Design review: a minibinder for a TACK group Toprim domain-containing protein

Target sequence: MHTIYKDGIYTMRRGCRSKVDVADWISRIENASREGAVIIVEGKKDRDALRSAGISGEIVYAREIEALVKRDGLSIFKGKSFIILTDFDREGSEMASRLSREIEYGGGRILRWIRYQYRALGLPEKIEDFCKVVDDVYRGLDKSISFGEH

Starting binder: QTYKEIMKEHRKNLKKLSKGYEKWIEAEKRKDPDAEKYRQEYLRQLFRFMRQMSPDAQEIFKEYLRQKESGRGSGKSSRELDEEYREKLAQLY

Predicted complex (target, then binder):
């Protein structure tokens, strides 16, 4: 799937995976967050993008997690689930790999399918740009929702 | 619980979701400062609706939306897609 960047807006190209698949991906994140999963992002703009997409649960910064590890050790992760949404560029992917190793060593769980699906959906490499696509997704879904009254 | 009761509740929830969307869009058109609030309410309604369905019902619903959205040249009318959706849901119950 490819997005098209035009006039500061990302849109999904016709013929790619559907808008419902993007909305489903977001809804699964929100469900996991409601069940206690913690979302890790790089910065405020990434958090704001996820908030704009309707994610209401706990979002923390990678730097805060690393500080907690230094202070309290890896046991802070035990029994908890995490969603790593650092950017999908080289640096963000390296950060995701490091965080994954630390979390799993400390007894935590990574919902890796969420990060893999993001790439499969062809969404923007930077999480902060995700919100530019999401609005088009939600507007398109309502046009599809009709259920005959027969 | 009967199929008729399940479908009645499903239609009620879809109608509520559509009303939430309309409230958001109308607020945008009139440049209501609360438009973002209504958008977030709609998203919460959408996520709740999707979450309340069983996994099997969710997959049927997603395929229905994909077919309605994509215009994949199926040759099926909106009514035919609605009827197929009803039939697949009926098979779950």
């Amino acid at each position: 799937m490819h997005t098209i960047y035009k006039d500061g807006i990302y849109t999904m190209r016709r013929g790619c995976r559907s808008k419902v698949d993007v909305a489903d991906w977001i809804s699964r994140i929100e469900n996991a967050s409601r069940e206690g999963a913690v979302i890790i992002v790089e910065g405020k703009k990434d958090r704001d993008a996820l908030r704009s997409a309707g994610i209401s649960g706990e979002i923390v910064y990678a730097r805060e997690i690393e500080a907690l590890v230094k202070r309290d050790g890896l046991s802070i992760f035990k029994g908890k689930s995490f969603i790593i949404l650092t950017d999908f560029d080289r640096e963000g992917s390296e950060m995701a790999s490091r965080l994954s190793r630390e979390i799993e060593y400390g007894g935590g769980r990574i919902l890796r399918w969420i990060r893999y699906q993001y790439r499969a959906l062809g969404l923007p490499e930077k999480i902060e740009d995700f919100c530019k696509v999401v609005d088009d997704v939600y507007r398109g879904l309502d046009k599809s929702i009709s259920f005959g009254e027969h | 619980q009967t199929y008729k009761e399940i479908m009645k509740e499903h239609r009620k929830n879809l109608k509520k979701l559509s009303k939430g969307y309309e409230k958001w869009i109308e607020a945008e058109k009139r440049k209501d400062p609360d438009a973002e609030k209504y958008r977030q309410e709609y998203l919460r309604q959408l996520f709740r609706f999707m979450r309340q369905m069983s996994p099997d019902a969710q997959e049927i619903f997603k395929e229905y939306l994909r077919q309605k959205e994509s215009g994949r040249g199926s040759g099926k009318s909106s009514r035919e897609l609605d009827e197929e959706y009803r039939e697949k849901l009926a098979q779950l119950y």

Every effect on binding described here comes from computed structures and scores, not from experiment.

Candidate 1. L43I is predicted to bind better than the starting design. On binder helix 2, either side chain packs against target Y138. Nearby, binder W24 now reaches Y138 too, and binder Y21 and R51 gain hydrogen bonds to the target's R139 backbone and N31, while binder F47 leaves target G54. The beta-branched isoleucine may help its neighbors settle against the target. This candidate becomes the reference.

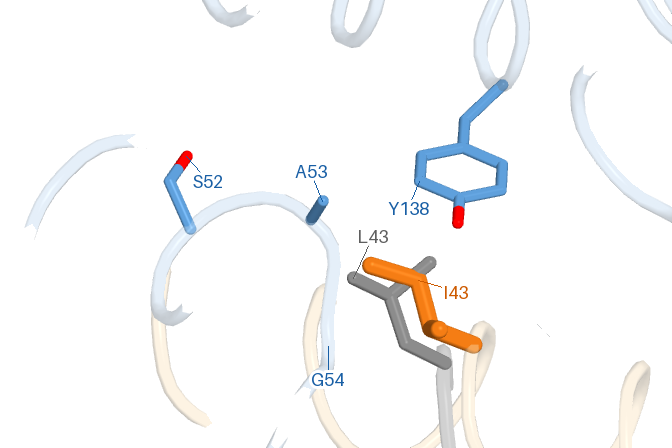
L43I near target S52, A53 and Y138, with the old side chain in gray, the new one in orange and target residues in blue. Dashes in these pictures mark polar contacts in a single prediction; the description keeps to bonds found in a majority of the models.

Candidate 2. W24M/M50I/R66L ranks far lower than the reference and is dropped. No reliable bound arrangement emerges, so only the old contacts offer clues. W24 in helix 1 lay against target Y138 and R139, M50 in helix 2 against target D24, and R66 in helix 3 formed a salt bridge with target D21. Leucine cannot replace that charge pair, but any of the mutations could be responsible.

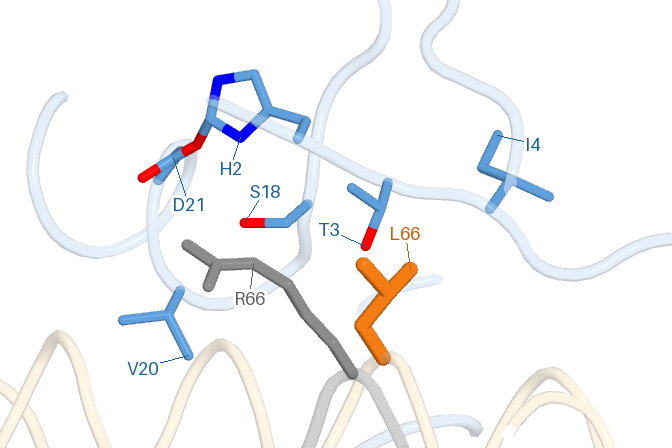
R66L with target S18, V20 and D21.

Candidate 3. S18K/F47L/G73A is predicted to be advantageous. Binder S18, in helix 1, had no lasting contact, whereas lysine forms salt bridges with target D142 and E149 and hydrogen bonds to the backbone of D142 and I145. A long, positive side chain plausibly suits this acidic stretch. L47 keeps target I26 and S27 but gives up E30 and Y138, and loop position 73 has no persistent contact as either residue. The lysine is the likeliest contributor, though it is not tested alone. All three mutations pass into the new reference.

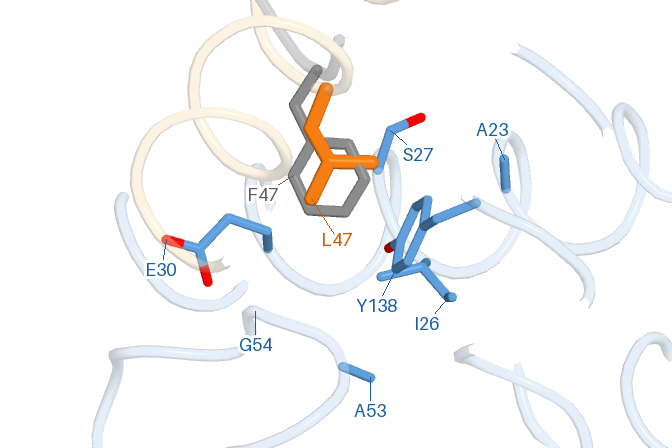
F47L with target I26, S27, E30 and Y138.

Candidate 4. H10Q/L47E/F61W is computed to be unfavorable and is not kept. Glutamine in helix 1 loses the histidine's packing on target F147. E47 loses the hydrophobic contact with target I26 and brings a negative charge close to target E30, a probable source of repulsion. W61 in helix 3 packs on target S144, where phenylalanine only grazed I145, but this does not rescue the combination.

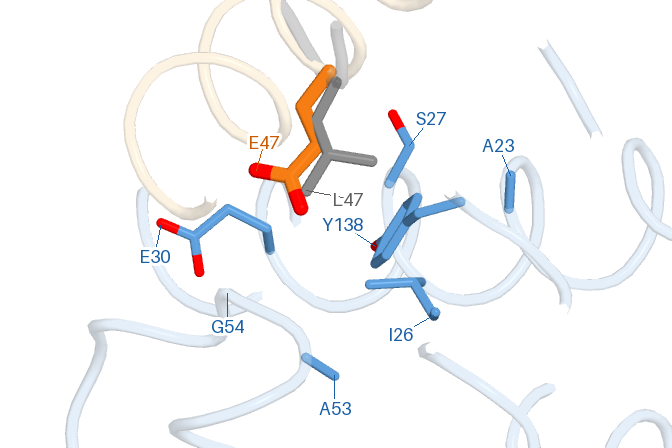
L47E with target I26, S27 and E30.

Candidate 5. K62H/E69K/D82G is predicted to be severely damaging, and the reference stands. The complex is too uncertain for new contacts to be read. In helix 3, K62 had a salt bridge with target D24, and E69 had hydrogen bonds to target S18 and the K19 backbone. In helix 4, D82 hydrogen-bonded to target S146 and packed on F147. Removing these polar links together may explain the result, and glycine could also loosen helix 4.

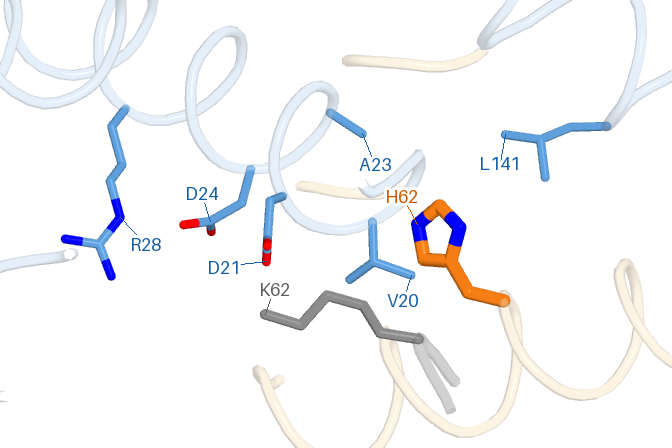
K62H with target V20, D24 and R28.

Candidate 6. R79K is predicted to be neutral and is not adopted. The arginine in helix 4 only brushes H150, the target's last residue, and lysine finds no regular partner. This conservative exchange at the rim appears to have little to gain or lose.

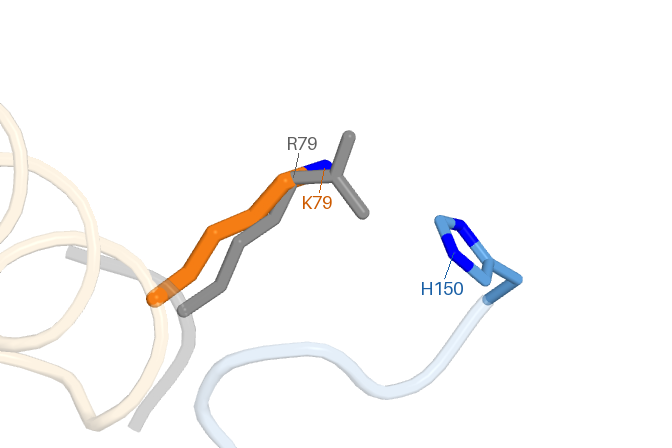
R79K beside target H150.

Candidate 7. I43V/L47F/Y64F is predicted to bind worse, so it is set aside. V43 still meets target Y138, though with a smaller side chain, and F47 spreads onto target E30, G54 and Y138. In helix 3, F64 keeps its packing on target F147 but lacks the hydroxyl that bonded to that residue's backbone. The missing hydrogen bond or the reduced bulk at 43 could outweigh the broader contact at 47.

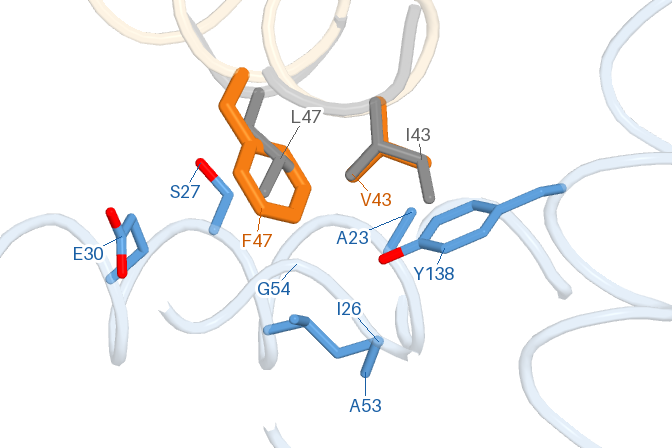
L47F and I43V with target I26, E30, G54 and Y138.

Candidate 8. L14N/K18A/L65I ranks lower and is discarded. In helix 1, L14 packed on target I145 and F147, which the polar asparagine scarcely reaches. A18 gives up the lysine's salt bridges and backbone hydrogen bonds. I65 in helix 3 keeps target V20 and S144 and adds I145, so the weakened hold of helix 1 on the target's C-terminal tail is the more likely cause.

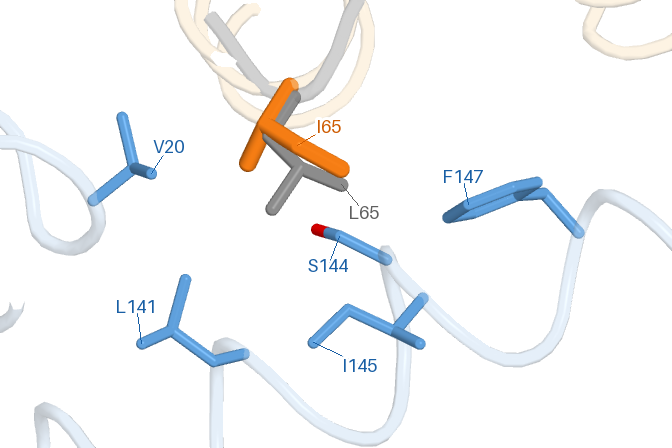
L65I with target V20, S144 and I145.

Candidate 9. F49L is predicted to be deleterious and is not carried forward. Neither side chain at this helix 2 position has a consistent target contact, so direct contacts do not explain the result. Elsewhere, binder L17 and Y42 gain packing, while binder H10 leaves target F147, and binder K18 and Y64 lose hydrogen bonds to the tail's backbone. The phenylalanine may help hold the binder's own helices in position.

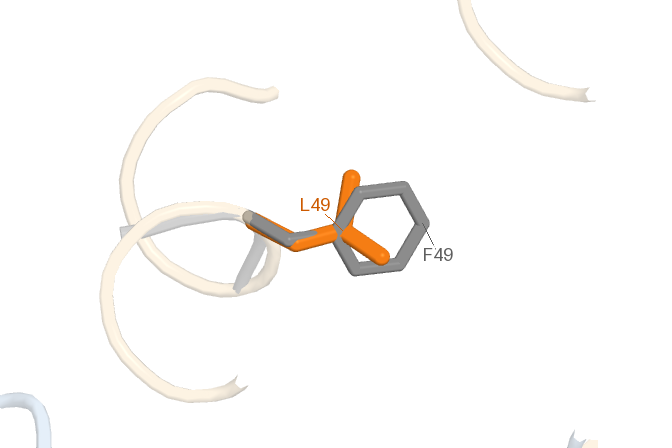
F49L, with no target residue near enough to be drawn.

Candidate 10. W24D/R51I/Q58K is computed to be strongly unfavorable, leaving the reference unchanged. Locally the chemistry looks reasonable. Binder D24 forms a salt bridge with target R139, I51 in helix 2 removes a positive charge near target R34, and K58 in helix 3 pairs with target D24, albeit close to target R28. However, the tryptophan's broad packing surface is gone, and binder M7 and H10 lose target F147. New salt bridges, which can be worth little when exposed to water, apparently fail to compensate.

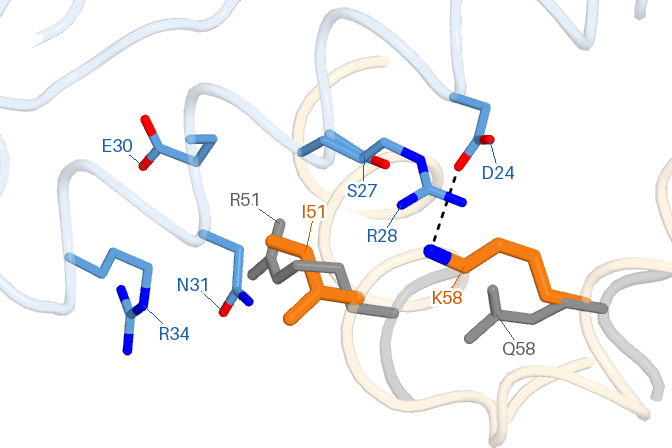
R51I and Q58K with target D24, R28, N31 and R34.

Candidate 11. R11Q/L14S/I43F is predicted to bind much worse and is rejected. Q11 loses the arginine's packing on target F147, and S14 retains only a glancing contact with it, losing I145. F43 adds target A53 to its contact with Y138, while binder K18 loses its links to target D142. Shorter polar residues probably leave the tail's hydrophobic side chains poorly covered, although the bulkier ring at 43 could also shift the binder.

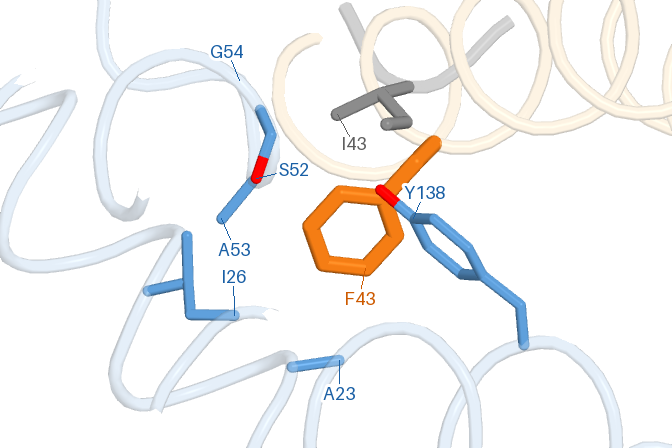
I43F with target A53 and Y138.

Candidate 12. K18N/L47F/M50H is predicted to be damaging, and none of it is retained. N18 keeps a hydrogen bond to the target I145 backbone but, being uncharged, cannot form the salt bridges with D142 and E149. H50 trades methionine's packing on target A23 and D24 for a hydrogen bond to D24 and contact with S27. F47 extends to target E30 and G54. As with K18A, the result is consistent with a benefit from positive charge at 18, though position 50 may share the cost.

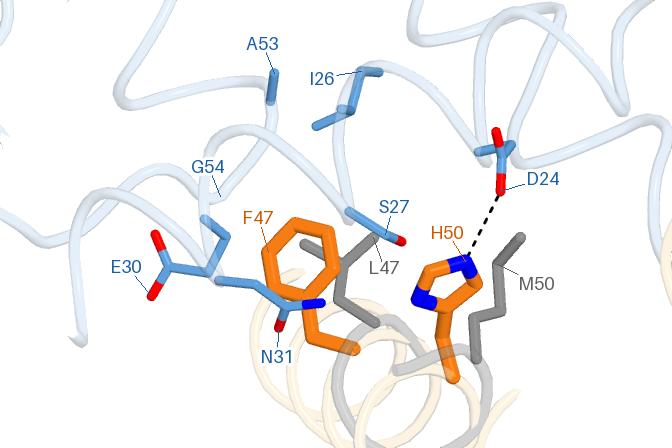
L47F and M50H with target D24, I26, S27 and E30.

Candidate 13. M7D/R39K/L47F ranks below the reference, which stays in place. Aspartate in helix 1 all but loses methionine's contact with target F147. In helix 2, K39 preserves the salt bridge with target D135 and the hydrogen bond to the S52 backbone, but not the bond to the S52 side chain, perhaps because lysine is a less versatile donor than arginine. F47 again widens its footprint without lifting the combination.

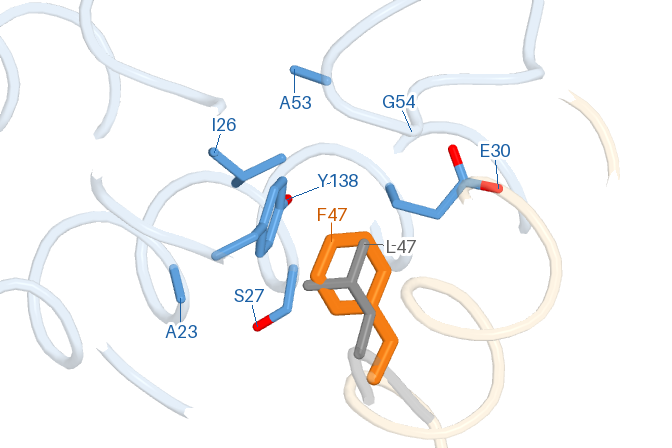
L47F with target I26, S27, E30 and Y138.

Candidate 14. L47F alone is predicted to be tolerated, with essentially no change, and leucine stays. The ring adds target E30 and Y138, while binder M50 loses target A23 and binder R51 loses target S27 and N31. These shifts seem to cancel. This suggests that the accompanying mutations account for the declines in candidates 7, 12 and 13, and that F47L contributes little to the gain in candidate 3.

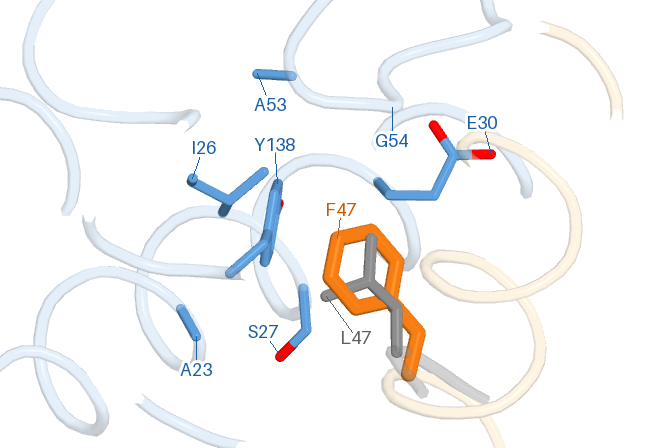
L47F with target I26, S27, E30 and Y138.

Candidate 15. Q40Y/L47I/R86K is predicted to be highly deleterious and is abandoned. In helix 2, Y40 loses glutamine's hydrogen bond to the target S52 backbone and only skims the surface nearby. I47 leaves target I26 for E30 and G54, while K86 in helix 4 still packs on target F147. Binder R39 and K18 also lose hydrogen bonds, so a displaced helix 2 may unsettle the wider interface.

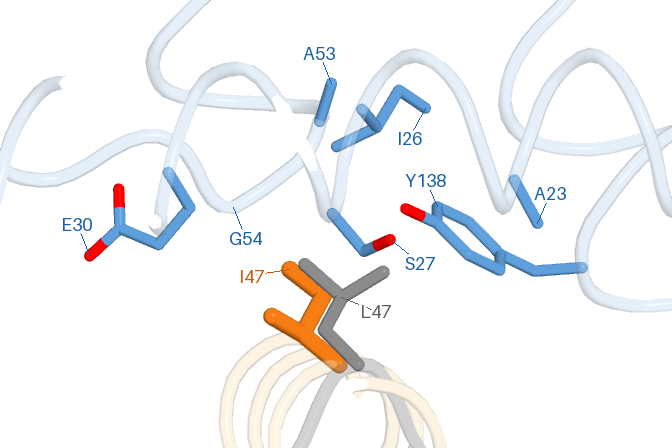
L47I with target I26, S27, E30 and G54.

Candidate 16. R51H/L65A/E69Q ranks level with the reference and does not replace it. H51 hydrogen-bonds to target N31 and removes the like-charge pairing with R34. A65 still touches target V20 and bonds through its backbone to S144, and Q69 hydrogen-bonds to the backbone of target R17 and K19. These polar gains may offset the packing that binder M7, H10 and L14 lose on the tail.

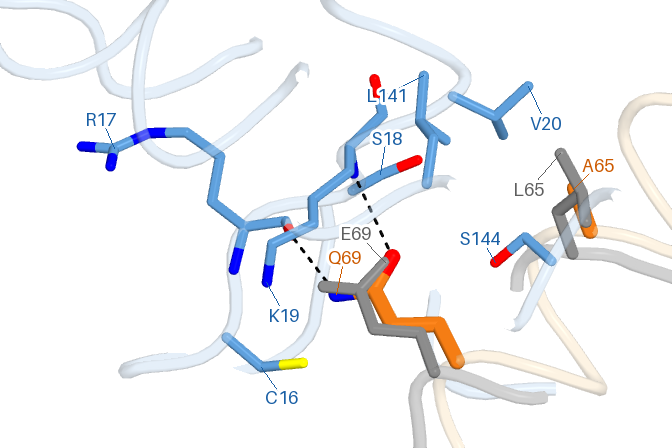
E69Q and L65A with target R17, K19, V20 and S144.

The best design overall is candidate 3, which carries S18K/L43I/F47L/G73A. It has a confidently modelled interface and is predicted to bind far better than the starting design.

Final binder: QTYKEIMKEHRKNLKKLKKGYEKWIEAEKRKDPDAEKYRQEYIRQLLRFMRQMSPDAQEIFKEYLRQKESGRASGKSSRELDEEYREKLAQLY

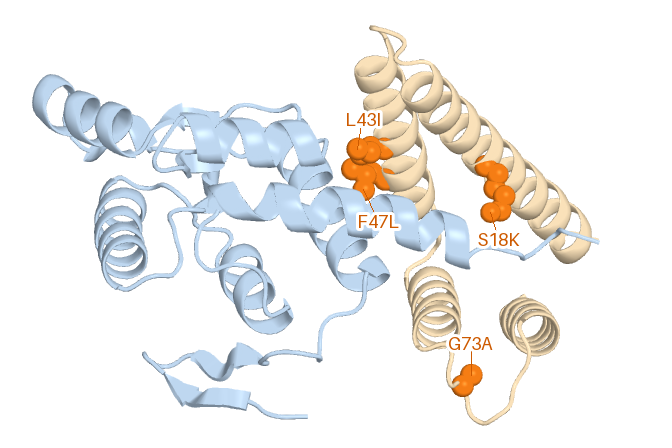
The final complex, with the target in pale blue, the binder in pale orange and side chains that differ from the start as orange spheres.

The predictions favor a binder that wraps the target's C-terminal tail. Target F147 is surrounded by binder M7, H10, R11, L14, Y64, D82, Y85 and R86, with L14 also covering target I145. Long or hydrophobic side chains seem to suit 7, 11 and 14. Lysine at 18 complements target D142 and E149, and the Y64 hydroxyl reaches the tail's backbone.

Around target Y138 and R139, the predictions favor isoleucine over leucine at binder position 43, with tryptophan kept at 24. Binder R39 and Q40 supply polar links to target S52, and R39 also pairs with D135. Position 47 accepts leucine or phenylalanine against target I26, and F49 is worth keeping despite having no steady target contact. In helix 3, positive K62 and R66 match target D24 and D21, while either glutamate or glutamine at 69 bonds to the target K19 backbone.

The modelled results argue against short polar residues facing target F147, an acid beside target E30, removal of the charges at binder 18, 62 and 66, and trading the W24 ring for a salt bridge. These warnings rest on combined mutations and are therefore less certain than the single-mutation results at 43, 47, 49 and 79.